The target was human SET domain-containing protein 9 (SETD9). Its binding site, formed by helices and adjoining loops, was addressed with an 84-residue minibinder.

Target sequence: MPGRLLRGLWQRWRRYKYRFVPWIALNLSHNPRTLRYVPEESKDKVISDEDVLGTLLKVFQALFLNDFNKQSEILSMLPESVKSKYQDLLAVEHQGVKLLENRHQQQSTFKPEEILYKTLGFSVAQATSSLISAGKGVFVTKGLVPKGAVVSMYPGTVYQKYEPIFFQSIGNPFIFRCLDGVLIDGNDKGISKVVYRSCNGRDRLGPLKMSDSTWLTSEIHNPLAVGQYVNNCSNDRAANVCYQEFDVPAVFPIELKQYLPNIAYSYDKQSPLRCVVLVALRDINQGEELFSNYYTIVS

Starting binder: SKVRVTIEGSDPEKVREIVDRAVEIAEELGGEVVIRIEWRGDTVKVYIVVEGLSEEDAKRLAEEIRKIAEELGVKVEVKIKPEK

In silico complex, binder last:
């Protein structure tokens, strides 16, 4: 009688222990786990969620239109409410391509970095960090970044605060903890890479992808999706960006979801997809490296 | 050939070691890997599918996974299927 009740509670605790216990507790051995986080006072938003959304939609729309000939096939598979947004472009493409084929060949695609520059007035990219210890950093490669601009996005698989992040966290310096305990695994290698790809394949609708997996490759389609390589500030290198959390609204255009560098680990549609953007704290000149203020917990 | 692996264990670090090795071999062989990780009670359960392998490479992958699982005392089920 008492043993049966206690056994039931013990079994629920064991499931709870691994489901709700932070990933740090799963590393009870000497395997290091790391966790990036920001202090509570840094959670004040520099720009509104509407400004973040507007910037992402502007960039993603420009990326989509840059490759429109490939996107028109995807649009044919979508509801009329989506296709009607592009009816004029679909009609012009159908007729204009026949009349202007030579010009069409040269104007059909720009590199994603060029689209970013044309859209926001600046571009960013990964390169070897200016820090002596080597490794990647993120640089402003073209143009000027104004204070308050969305400069980058932190890519990766998103885990809700009640979801344990299992052994993906071992030896992984790219796990970002949001203020409410949501985790983003921004590692582009090993099991983290495979997990993201598996989730992306789970959620795709035929040729339409519900997230961007190209941040895992050398040919990224969303040039903002390099935020996991922004290095920590120091006394000699003051932070020039901050992190800002953003929940993707339910009305986000389905045809633009292919550029979101985040995907939920669970197929739980009750929670909005969390993204993290990096926002400029001051004007940032061409050639400057980006630095943020984050802390690392090692366990 | 397609290799399906199911791994079940109560020690997450031992299960991770098998998963890491399986992914490493599959990528070396040029296979496309799909993975899902679940927690079921006091055990972790991992489903791995590797596609795009020759029959010989699929057997090699299956053999290596079974070997590592036996050494670690972890339950695995490995099946090889044609890809059509």
């Amino acid at each position: 009688m008492p043993g049966r009740l206690l056994r039931g509670l013990w079994q629920r605790w064991r499931r709870y222990k691994y489901r709700f216990v932070p990933w740090i507790a799963l590393n009870l051995s000497h395997n290091p786990r790391t966790l990036r986080y920001v202090p509570e006072e840094s959670k004040d938003k520099v720009i509104s969620d509407e400004d973040v959304l507007g910037t992402l939609l502007k960039v993603f729309q420009a990326l989509f239109l840059n490759d429109f000939n490939k996107q028109s096939e995807i649009l044919s598979m979508l509801p009329e409410s989506v296709k009607s947004k592009y009816q004029d472009l679909l009609a012009v493409e159908h007729q204009g391509v026949k009349l202007l084929e030579n010009r069409h060949q040269q104007q059909s695609t720009f590199k994603p970095e060029e689209i970013l520059y044309k859209t926001l007035g600046f571009s960013v990219a990964q390169a070897t960090s200016s820090l002596i210890s080597a490794g990647k950093g993120v640089f402003v490669t073209k143009g000027l970044v104004p204070k308050g601009a969305v400069v980058s996005m932190y890519p990766g698989t998103v885990y809700q605060k009640y979801e344990p992040i299992f052994f993906q966290s071992i030896g992984n310096p790219f796990i970002f903890r949001c203020l409410d305990g949501v985790l983003i695994d921004g590692n582009d290698k090993g099991i983290s890479k495979v997990v993201y790809r598996s989730c992306n394949g789970r959620d795709r609708l035929g040729p339409l992808k519900m997230s961007d997996s190209t941040w895992l490759t050398s040919e990224i389609h969303n040039p903002l999706a390099v935020g996991q390589y922004v290095n920590n500030c120091s006394n000699d290198r003051a932070a020039n960006v901050c992190y800002q959390e953003f929940d993707v609204p339910a009305v986000f255009p389905i045809e633009l979801k292919q550029y979101l560098p985040n995907i939920a680990y669970s197929y739980d549609k009750q929670s909005p997809l969390r993204c993290v953007v990096l926002v400029a704290l001051r004007d940032i000149n061409q050639g400057e490296e980006l630095f943020s203020n984050y802390y690392t917990i090692v366990s | 050939s397609k290799v399906r692996v199911t791994i079940e264990g109560s020690d997450p670090e031992k299960v991770r070691e098998i998963v890491d090795r399986a992914v490493e071999i599959a990528e070396e062989l040029g296979g496309e890997v799909v993975i899902r990780i679940e927690w079921r009670g006091d055990t972790v359960k991992v489903y791995i599918v590797v596609e795009g392998l020759s029959e010989e490479d699929a057997k090699r992958l299956a053999e290596e996974i079974r070997k590592i699982a036996e050494e670690l005392g972890v339950k695995v089920e490995v099946k090889i299927k044609p890809e059509k």

All structures and effects on binding reported here came from computation, and none was measured experimentally.

In the starting design, which was the first lead, the binder's first helix lay against target Phe167, Ile170, Ile191 and Val194. Its second strand formed backbone hydrogen bonds to target Ser198 and Tyr265.

The first step changed binder Val19 to Ile, Val23 to Lys, Ile35 to Asn and Trp39 to Phe, giving a large predicted loss. No reliable complex could be modelled, and the mutations were dropped. Val23 and Ile35 had both covered target Val194, so placing charged or polar groups against that nonpolar surface was a plausible cause, although no mutation was isolated.

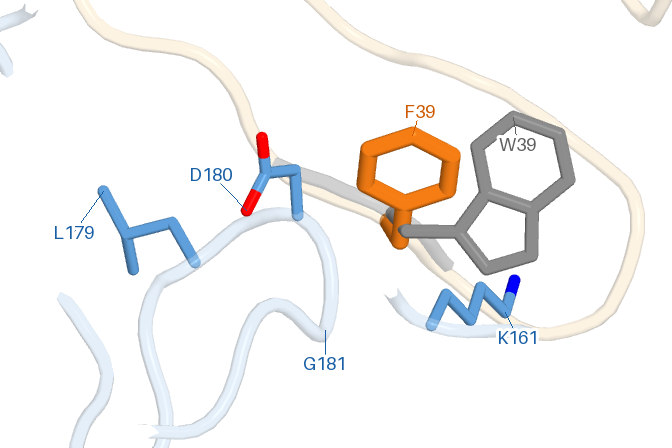
Trp39 to Phe, with the old binder overlaid on the new pose, showing the old side chain in gray, the new in orange, and target Lys161, Leu179, Asp180 and Gly181 in blue. Dashes in these pictures mark polar contacts in a single prediction; the text counts only contacts that most of the models share.

Mutating binder Arg36 to Tyr, Trp39 to Met, Arg40 to Lys, Thr43 to Glu and Val44 to Phe was computed to be favorable, and this design became the current lead. Where Val44 had only grazed target Phe167, Phe44 rested against Leu26, Phe166 and Phe167. Met39 kept target Phe166 but gave up Tyr18, Tyr36 brushed target Tyr265, and positions 40 and 43 made no lasting contact. The added aromatic packing probably helped, but the gain belonged to the whole set.

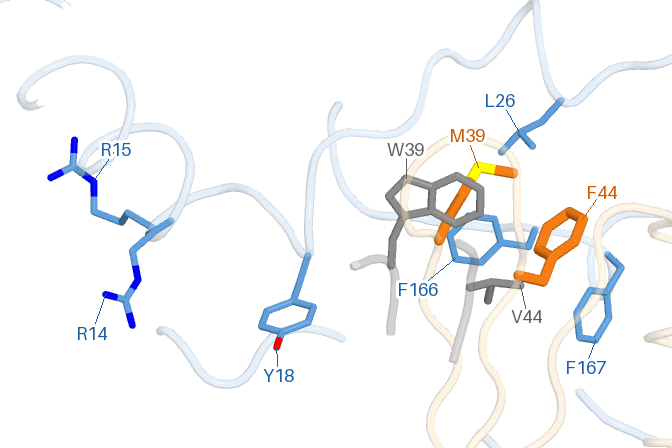
Trp39 to Met and Val44 to Phe, with target Tyr18, Leu26, Phe166 and Phe167.

Changing binder Tyr36 to Ile produced a large predicted loss, so Tyr36 stayed. The variant could not be placed confidently on the target, which the tyrosine's faint contact with target Tyr265 did not explain.

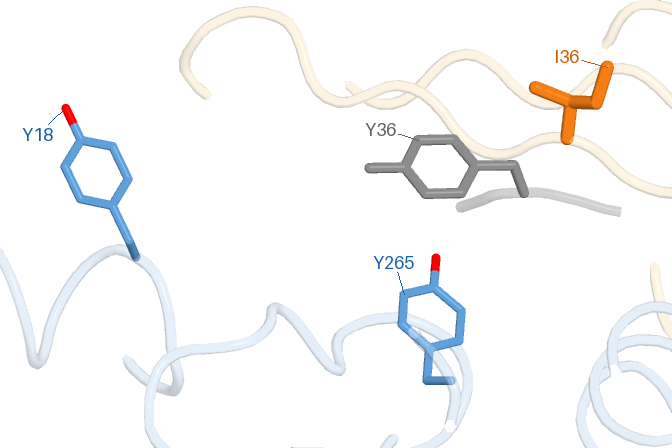
Tyr36 to Ile, with target Tyr18 and Tyr265.

With binder Met39 changed to Val, the design was expected to be a weaker binder and was set aside. The shorter side chain met target Pro164 instead of Phe166. Binder Ile37 also lost target Phe166, and binder Arg16 and Val46 lost Phe167. Poorer coverage of this aromatic pair apparently outweighed new contacts, including a salt bridge from binder Asp11 to target Arg14.

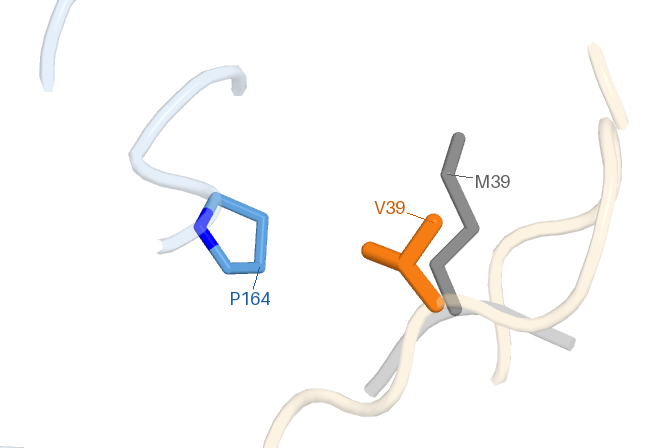
Met39 to Val near target Pro164, with the old binder overlaid on the new pose.

The next step, binder Met39 to Tyr with Phe44 to Trp, left predicted binding about the same and was not adopted. Tyr39 traded target Phe166 for Tyr18 and Arg19, while Trp44 kept both target phenylalanines and exchanged Leu26 for Pro164. Packing seemed to be redistributed more than extended.

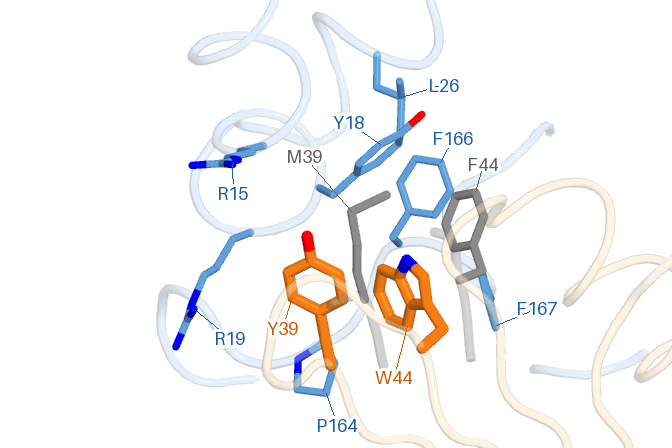
Met39 to Tyr and Phe44 to Trp, with target Tyr18, Arg19, Leu26, Pro164, Phe166 and Phe167.

Binder Val15 to Ile and Val23 to Ile together gave a large predicted gain and entered the current lead. Ile15 retained the contact with target Phe167, and Ile23 reached target Ile191 as well as Val194. Binder Pro12 also gained target Phe167, while Met39 and Phe44 both gained target Tyr18. An extra carbon at each position may have tightened the helix's fit to the hydrophobic surface, though the contributions were not separated.

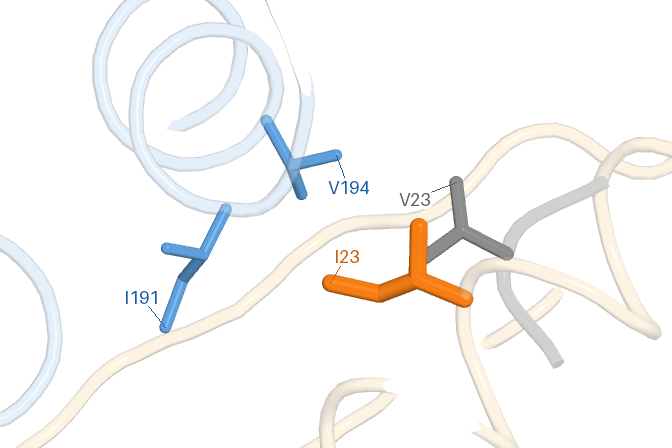
Val23 to Ile, with target Ile191 and Val194.

Mutating binder Val34 to Asn and Asp42 to Trp was computed to be roughly neutral, and neither was kept. Asn34, like valine, only skimmed target Ser198. Position 42, in a loop, gave up a salt bridge with target Arg14 for packing against Tyr16, Arg19 and Phe20 and a backbone hydrogen bond to Arg19. Binder Ile35 meanwhile lost target Ile191 and Val195, so gains and losses may have cancelled.

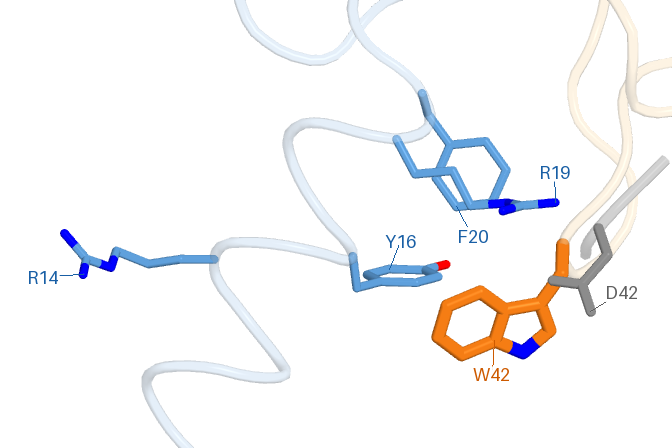
Asp42 to Trp, with target Arg14, Tyr16, Arg19 and Phe20.

Binder Pro12 to Leu with Val34 to Tyr brought no clear predicted change, and the current lead stood. Leu12 extended from target Phe167 to Leu26 and Ile170, and Tyr34 settled against target Ser198. Binder Arg16 lost target Ile170, however, suggesting that the leucine partly replaced an existing contact.

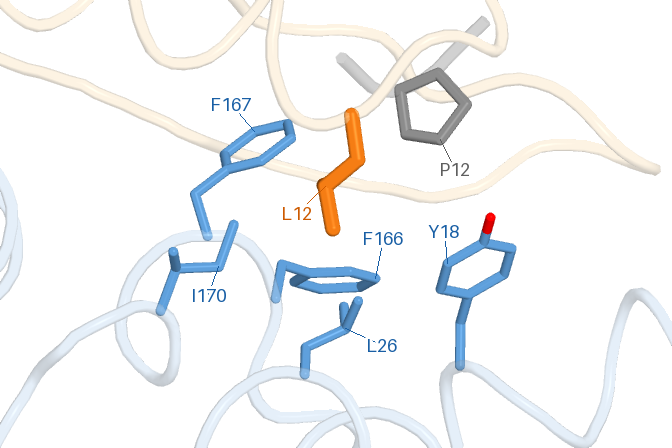
Pro12 to Leu, with target Leu26, Phe166, Phe167 and Ile170.

Pairing binder Val34 to Tyr with Phe44 to Trp was computed to be favorable, and both joined the current lead. Tyr34 turned a glancing contact with target Ser198 into fuller packing. Trp44 held target Phe166 and Phe167 and exchanged Tyr18 for Pro164, whose ring offers a suitable surface for an indole. Each mutation had appeared in a neutral step with a different partner, so the benefit may have depended on the combination.

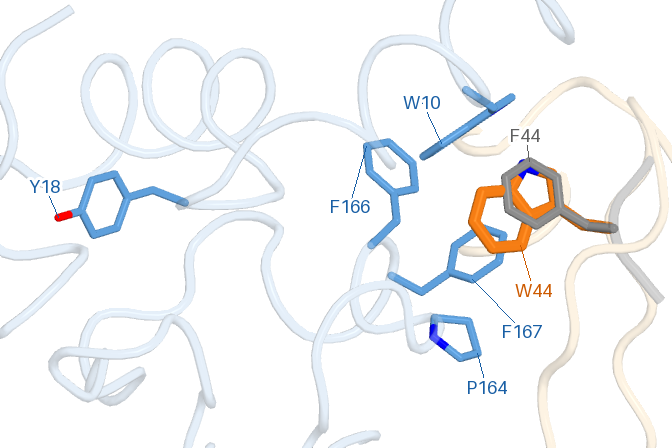
Phe44 to Trp, with target Tyr18, Pro164, Phe166 and Phe167.

Changing binder Val49 to Thr made little predicted difference and was not carried forward. Neither residue at this third-strand position touched the target consistently. New polar contacts from binder Glu13 to target Ser29 and Arg33 brought no evident benefit.

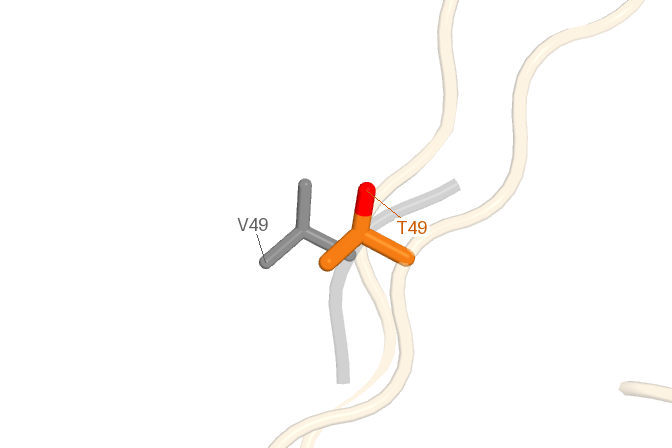
Val49 to Thr, with no target residue near enough to be drawn.

Binder Glu13 to Trp was computed to be unfavorable, and the glutamate was retained. Glu13 had no persistent target contact in the current lead, whereas Trp13 lay against target Pro22 and Phe166. Binder Arg16 lost target Ile191, so accommodating the bulky ring may have shifted the helix.

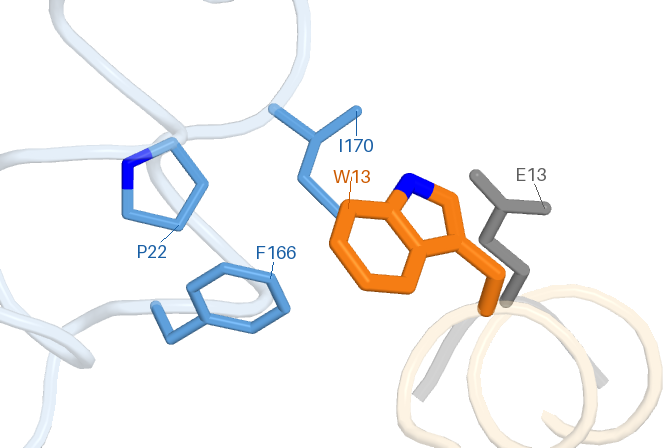
Glu13 to Trp, with target Pro22, Phe166 and Ile170.

After mutation of binder Ile35 to His and Tyr36 to Val, the design was expected to be a much weaker binder and was discarded. No dependable binding pose emerged. Ile35 had nestled among target Ile191, Val194 and Val195, a patch likely to disfavor polar histidine. Yet valine is β-branched, like the isoleucine that had been costly at position 36, so either mutation could have been responsible.

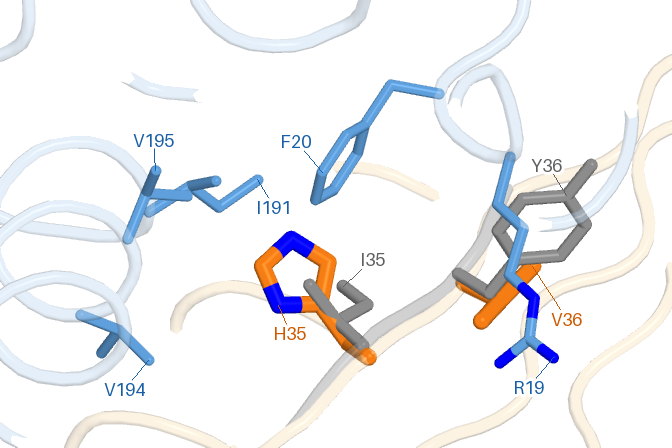
Ile35 to His and Tyr36 to Val, with the old binder overlaid on the new pose and target Ile191, Val194 and Val195 shown.

Binder Val19 to Ile with Met39 to Tyr resulted in a predicted loss, leaving the current lead in place. Ile19 added target Phe167 to its Ile191 contact, and Tyr39 lay against target Tyr18, whereas Met39 had merely brushed Arg14. Binder Pro12 lost target Phe166 and binder Arg16 lost Ile191, possibly reflecting crowding beneath the helix.

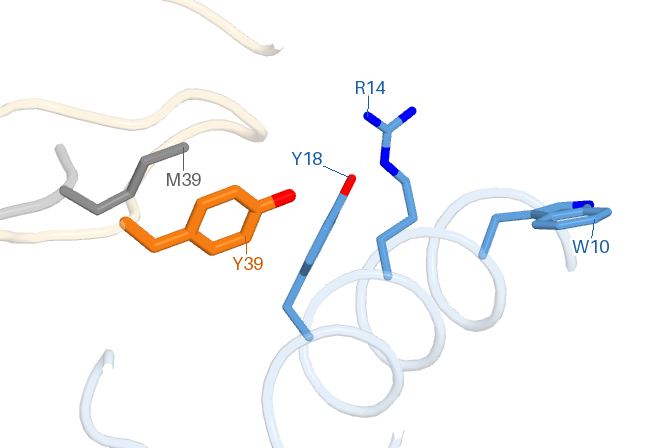
Met39 to Tyr, with target Trp10, Arg14 and Tyr18.

Combining binder Met39 to Tyr with Val49 to Thr left predicted binding essentially unchanged, and neither was adopted. Tyr39 again met target Tyr18 and now hydrogen-bonded to the backbone of target Arg14, while Thr49 stayed off the interface. The comparison pointed to Ile19 as the likelier liability in the preceding step. Binder Arg16 lost target Ile191 here too, so that contact alone could not explain the earlier losses.

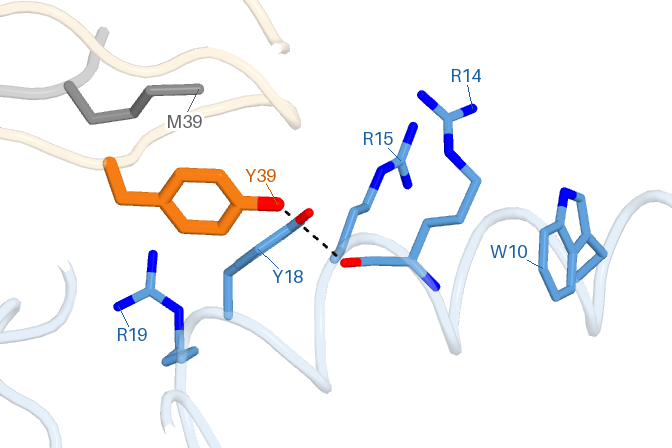
Met39 to Tyr, with target Arg14, Arg15, Tyr18 and Arg19.

The best design overall came from the step pairing Val34 to Tyr with Phe44 to Trp, and was expected to be a much stronger binder than the start. Its accumulated mutations gave it Ile15, Ile23, Tyr34, Tyr36, Met39, Lys40, Glu43 and Trp44.

Final binder: SKVRVTIEGSDPEKIREIVDRAIEIAEELGGEVYIYIEMKGDEWKVYIVVEGLSEEDAKRLAEEIRKIAEELGVKVEVKIKPEK

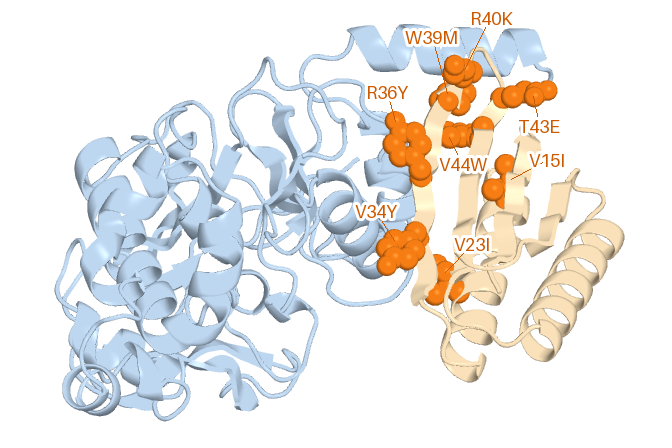
The final complex, with the target in pale blue, the binder in pale orange, and side chains that differ from the start as orange spheres.

The predictions favored a binder that covered two hydrophobic patches on SETD9. Target Pro164, Phe166 and Phe167 suited a large aromatic residue at binder position 44, supported by Pro12, Ile15, Arg16 and Ile37. Target Ile191, Val194 and Val195 suited the aliphatic binder residues Val19, Ile23, Val33 and Ile35. Backbone hydrogen bonds from binder positions 35 and 37 to target Ser198 and Tyr265 aligned the second strand, with tyrosine at binder positions 34 and 36.

In the binder, the predictions argued against β-branched residues at 36, valine at 39 and tryptophan at 13, and less certainly against polar residues at 23 or 35 and isoleucine at 19. Extra contacts at the edge of the site offered little when existing packing was lost in exchange.